# Minibinder edits against nucleoside-triphosphatase BRM9_1820

The target is nucleoside-triphosphatase BRM9_1820 from Methanobacteriaceae.

Target sequence: MNILITGSPGVGKTTLLFKIENKVRAQRYSIGGMHCPAILENGKRTGFHILDIASGRKGILASVQGNKGPTIGKYRVNLEDIREIGILALEKALETSDYIFIDEIAPMELKSSSFSPVVWEVLESKKPVVAVIHQRSRHPFILKVKNREDVVIFNLTVENRNQVLEEILELLGCISAE

Starting binder sequence: MTREEIKAELARLFAIMNAYAPTFFSHVKNYRKLSKAQMATYLRLHDLHGELYEEIMALEERLRRM

Predicted complex (target, then binder):
């Protein structure tokens, strides 16, 4: 089961992912994968971390302060940390985790030539996958992922957040009592 | 450039991207089995996409501001 979450920036996609993860953990399943939380300095976003969910290992996905790697907007993408933390997190999750979470399948991560192949491998696994995917990108990989026959896509809005959470938990077989 | 010229250039860039997408995706699916030549092609397509994406982003921003 592959579940994709899209939506505008700031609509609560990351919060939704954490809520799902907490419910999965409460049922005593292991989770793995990657998160990319914002880096805030004096209230301003200066980049994004990359975090291995299972190990807690953390690095830089991209930063305004970087001096190597490709650029997206004002950010310099850290290809080394994508490989060593993000891609490795997904490879380890394929081996050892019950559920796999990806935040986010997006152009920034796709600057790494090895990201598409490992994400595709995760989607081809028989494991439950919940991924945030970029809403508007026309990157060929993103389009192909969205067009998979085995995906269910949710467009998150402020109005539907609670309903989407309940539907996802139902699809995963994680509906808790109340 | 005019709005019409920007839209025409965006269409051209997307057409290029659509032309290589099948090859790119085939190599993603078969990544662990790529020959040396196929890996070189994959990396060239990856780099081409990066260049096209930068141009597309810049043109879309110009159009938004017009």

Every structure and binding outcome described here is computed, not measured.

## Helix 2 and the connecting loop

Binder H46, on helix 2, hydrogen-bonds to the backbone of target K111 and rests against K111, S112 and S113. What does H46V do?

Computed binding goes down sharply, so the starting design remains the incumbent, the best so far. The variant cannot be placed reliably on the target, probably because valine is too short to fill the space and its side chain cannot hydrogen-bond.

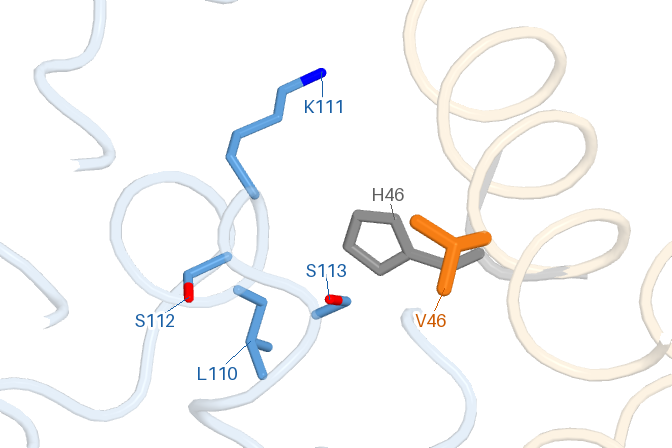
H46V overlaid on the incumbent's pose, with the old side chain gray, the new one orange, and target L110, K111, S112 and S113 blue. Dashes in these pictures mark polar contacts in a single prediction; the text follows the consensus of the predictions, so the two can differ.

In the binder's loop, R32 lies against target E121 and forms a salt bridge with it. How does R32K compare?

The prediction is essentially unchanged, and the incumbent stays. Lysine loses the packing but keeps the salt bridge, suggesting that either positive side chain serves.

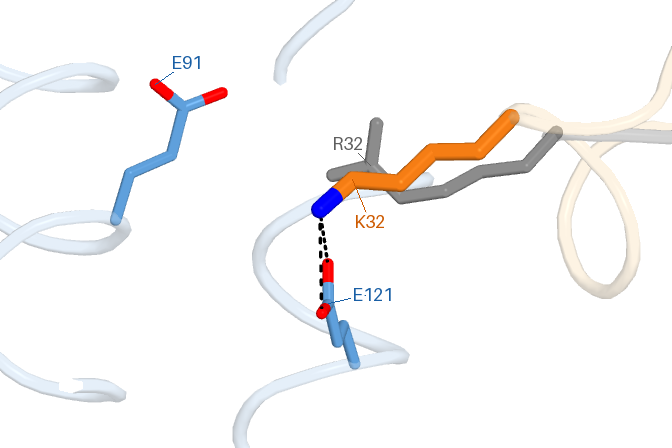
R32K with target E91 and E121.

## Helix 1 and the loop

Binder Y20, on helix 1, only grazes target P140. Does Y20F matter?

Computed binding holds level, and Y20 stays. Phenylalanine makes no consistent target contact, so this position appears peripheral.

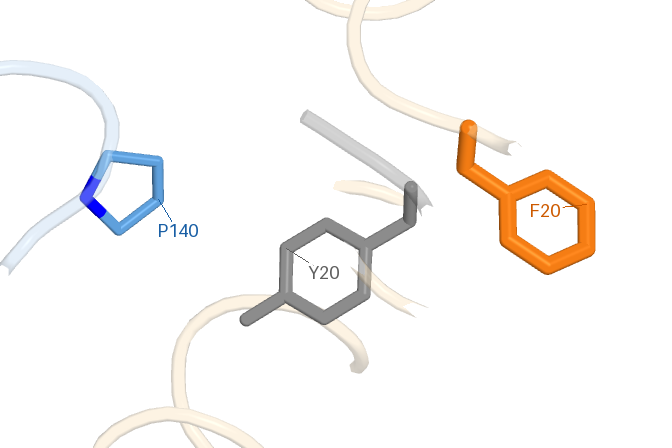
Y20F with target P140.

Binder F25 sits against target W120 and K144. What follows from F25E?

The result is a large predicted loss, with no dependable binding arrangement. Glutamate could in principle pair with K144, but burying a charge beside tryptophan likely costs too much.

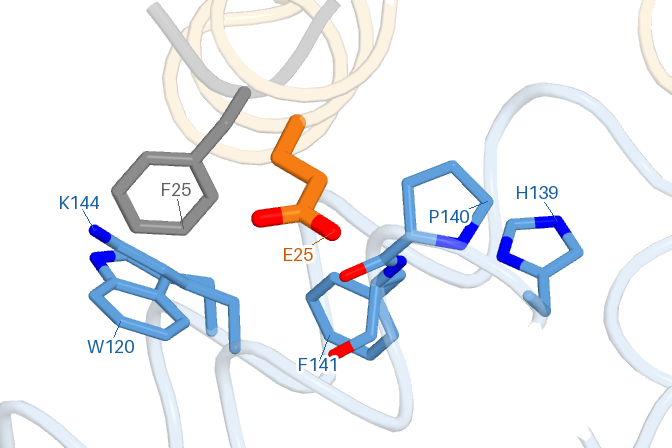
F25E overlaid on the incumbent's pose, with target W120, P140, F141 and K144.

The binder's loop residue Y31 leans on target P117. What happens when Y31F removes its hydroxyl?

The variant ties in silico and is not carried forward. Its ring still meets P117, which suggests the hydroxyl contributes little.

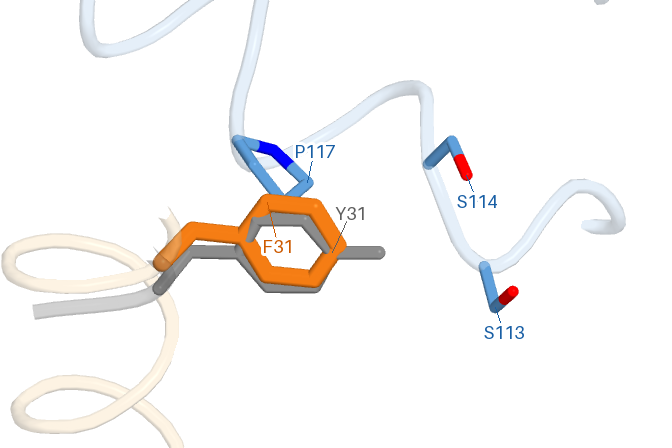
Y31F with target S113, S114 and P117.

Binder V28, on helix 1, nestles among target S116, W120 and F141. How does V28L fare?

It underperforms in silico. Leucine keeps those neighbours and adds target P117, so the contacts do not explain the loss. The larger side chain may simply fit less comfortably.

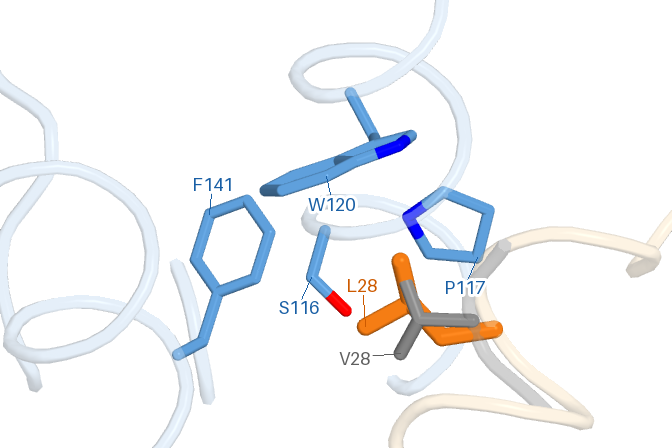
V28L with target S116, P117, W120 and F141.

## Around target K111

On helix 2, binder E54 forms a salt bridge with target K111. What does reversing the charge with E54R do?

Computed binding hardly moves, and E54 stays. Arginine finds no stable partner on the target, so the lost bridge seems to be worth little, as is common for ion pairs exposed to water.

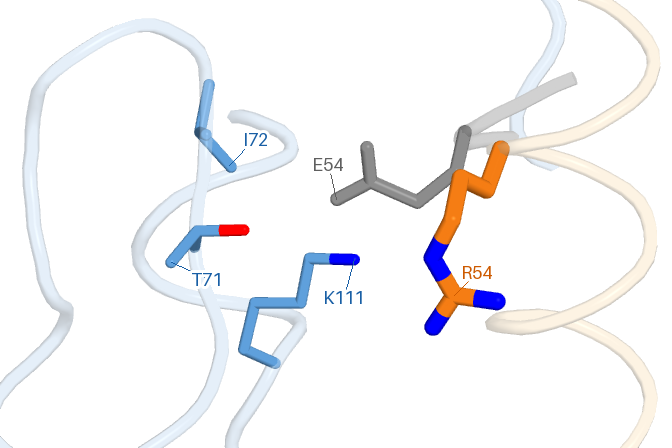
E54R with target T71, I72 and K111.

## The surface from target P140 to W120

Binder M17, on helix 1, rests on target P140. What comes of M17N?

There is no clear predicted change, and the incumbent stands. The shorter, polar asparagine only brushes P140, implying that close packing here is dispensable.

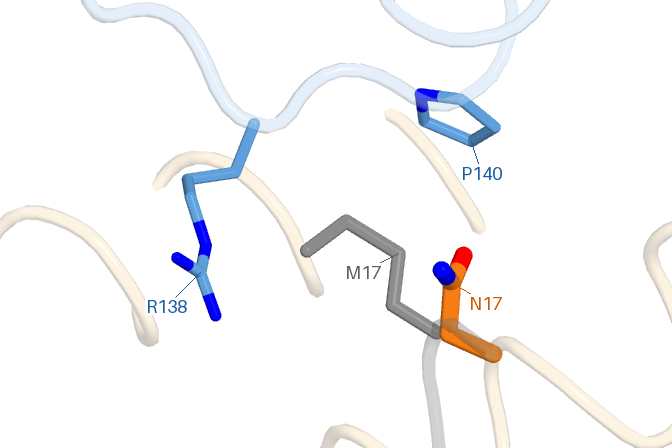
M17N with target R138 and P140.

What if M17Y instead replaces that methionine on target P140 with an aromatic ring?

Computed binding goes down. Tyrosine still meets P140, but contacts shift elsewhere: binder H46, for instance, no longer nestles against target K111. The bulky ring may disturb how the binder sits.

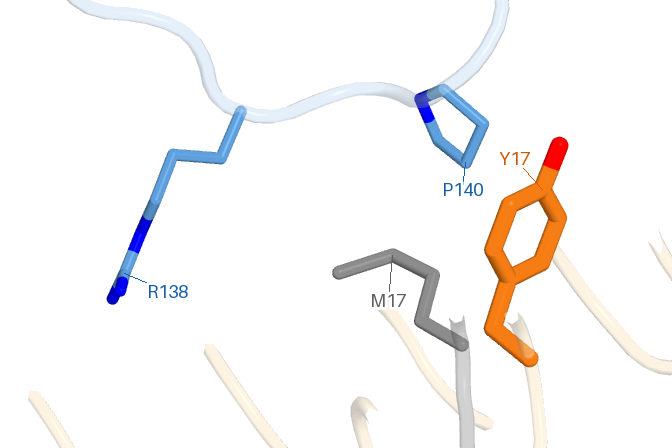
M17Y with target R138 and P140.

Back at binder F25, which lies against target W120 and K144, how does F25D perform?

It underperforms badly in silico, and its placement on the target is uncertain. Like glutamate, aspartate presumably brings charge where nonpolar surface is needed.

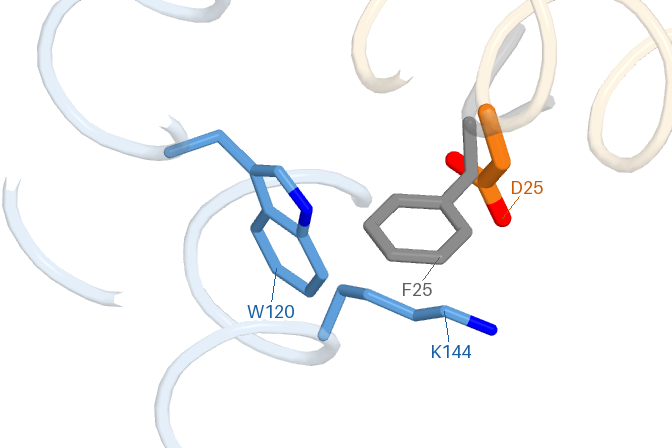
F25D with target W120 and K144.

F25N offers the same target neighbours, W120 and K144, an uncharged amide. What is the result?

This step brings a large predicted loss, with no trustworthy bound structure. Charge alone therefore seems insufficient to explain the pattern: all three polar replacements remove hydrophobic surface.

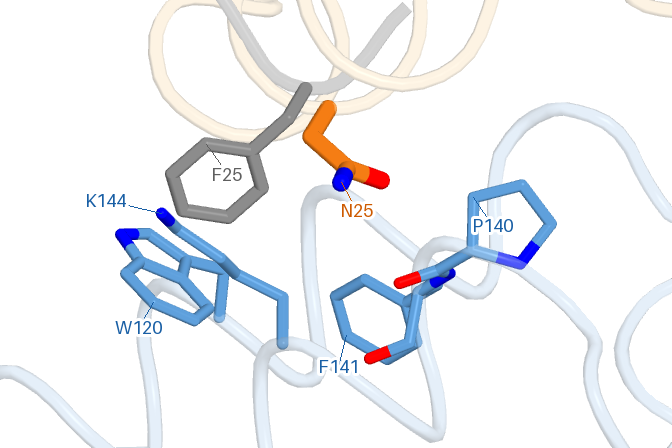
F25N overlaid on the incumbent's pose, with target W120, P140, F141 and K144.

And what of F25M, which swaps the ring beside target W120 and K144 for a sulfur-containing chain?

It outperforms the start in silico and becomes the incumbent. Methionine keeps both neighbours and also reaches target F141. It likely preserves the nonpolar character while bending to fit better than a rigid ring.

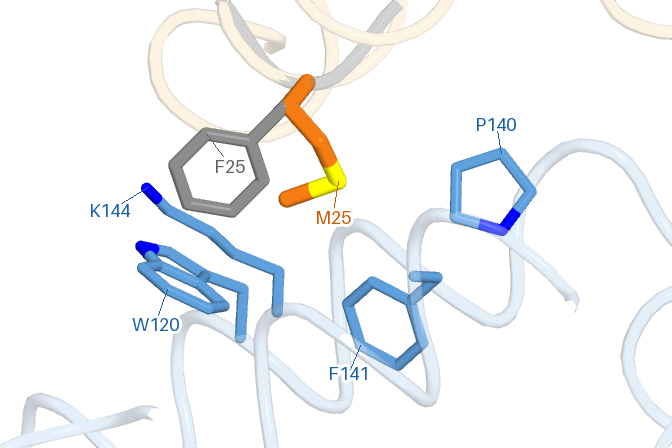
F25M with target W120, P140, F141 and K144.

## Along target S113 to P117

With M25 in place, binder Y31 still leans on target P117. What does Y31A do?

Computed binding falls, and Y31 stays. Alanine still touches P117, but presumably covers less of it. Since Y31F is neutral in the starting design, the ring appears to be the useful part.

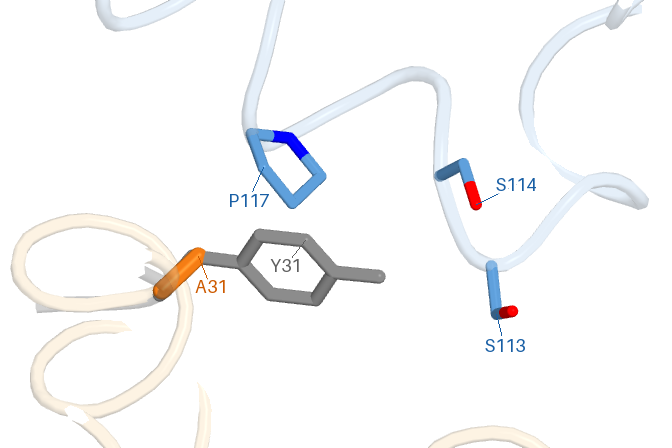
Y31A with target S113, S114 and P117.

Binder Y42, on helix 2, lies against target S113 and hydrogen-bonds to its backbone. How does Y42F compare?

It draws level in silico, leaving the incumbent in place. The ring stays against S113 without the hydrogen bond, which apparently adds little.

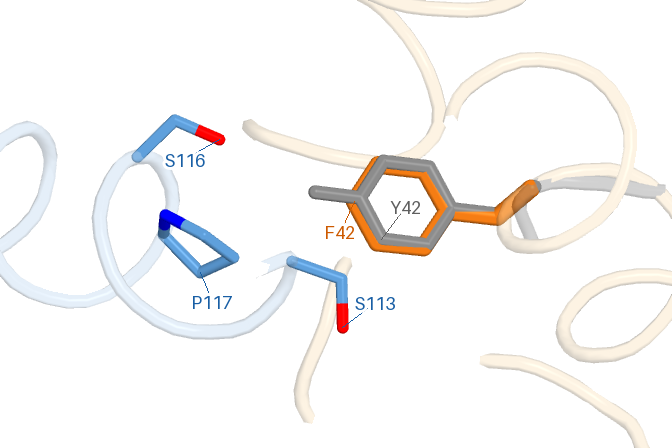
Y42F with target S113, S116 and P117.

## The target's R136–H139 loop and nearby helices

In the incumbent, binder Y53 on helix 2 contacts target I72 and P107. What happens with Y53D?

Computed binding goes up, making F25M+Y53D the incumbent. Aspartate changes partners, settling against target S137 and H139 and hydrogen-bonding to S137 and to the backbone of R138 and H139. Binder I56 also gains contact with target R138, and binder M57 with target P107 and R136. A short carboxylate suits a loop's backbone NH groups, and probably lets this end of the helix draw closer.

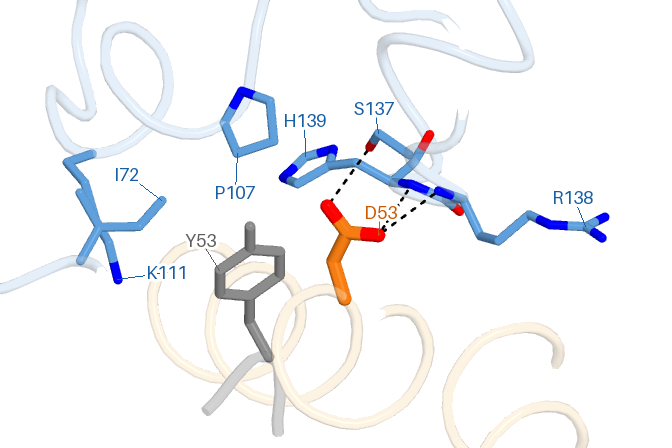
Y53D with target I72, P107, S137, R138 and H139.

Binder K29, on helix 1, touches target W120 and sits near the similarly charged target K144. What is the effect of K29A?

Neither a predicted gain nor a loss emerges, so K29 stays. Alanine removes the charge but only skims W120, and the two effects may cancel.

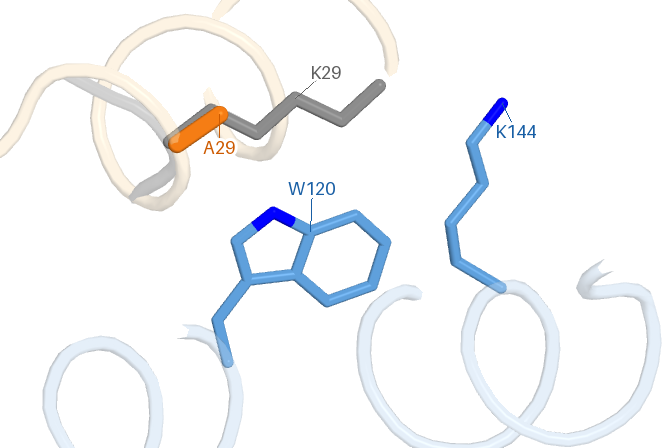
K29A with target W120 and K144.

Binder M17 still rests on target P140. How does M17K fare?

It underperforms the incumbent by a wide margin in silico. Lysine keeps the P140 contact, but binder D53 loses its hold on target S137, and binder H49 leaves target H139. Given that uncharged asparagine is tolerated in the starting design, a positive charge near target R138 may be what unsettles this region.

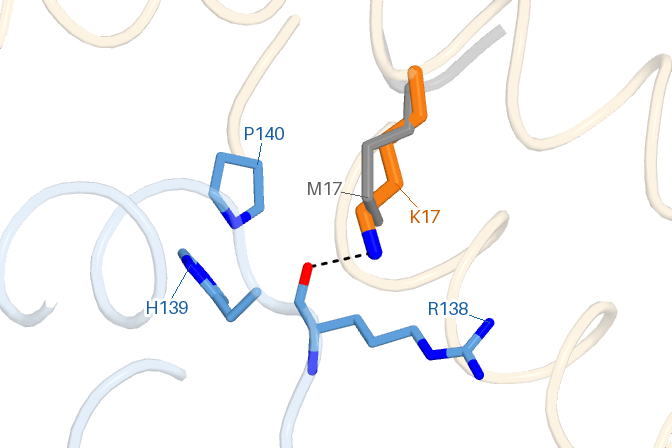
M17K with target R138, H139 and P140.

## The whole interface

The best design overall is F25M+Y53D, a large predicted gain over the start.

Final binder sequence: MTREEIKAELARLFAIMNAYAPTFMSHVKNYRKLSKAQMATYLRLHDLHGELDEEIMALEERLRRM

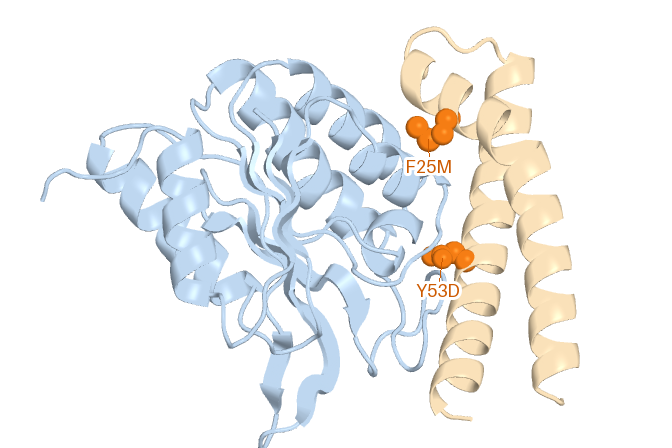
The final complex, with the target pale blue, the binder pale orange, and the F25M+Y53D side chains as orange spheres.

The predictions favor nonpolar side chains against target W120 and F141. At binder position 25, methionine is preferred to phenylalanine, and at 28, valine to leucine. An aromatic ring at 31 suits target P117.

Along the target's loops, they favor side chains that hydrogen-bond to backbone: binder H46 for target K111, and binder D53 for target R138 and H139, with a further bond to S137. Other polar features look negotiable when changed singly, including the hydroxyls of binder Y20, Y31 and Y42, the charges of K29 and E54, and the choice of arginine or lysine at 32.

The predictions argue against acidic residues or asparagine at binder position 25, valine at 46, alanine at 31, extra bulk at 28, and tyrosine or especially lysine at 17.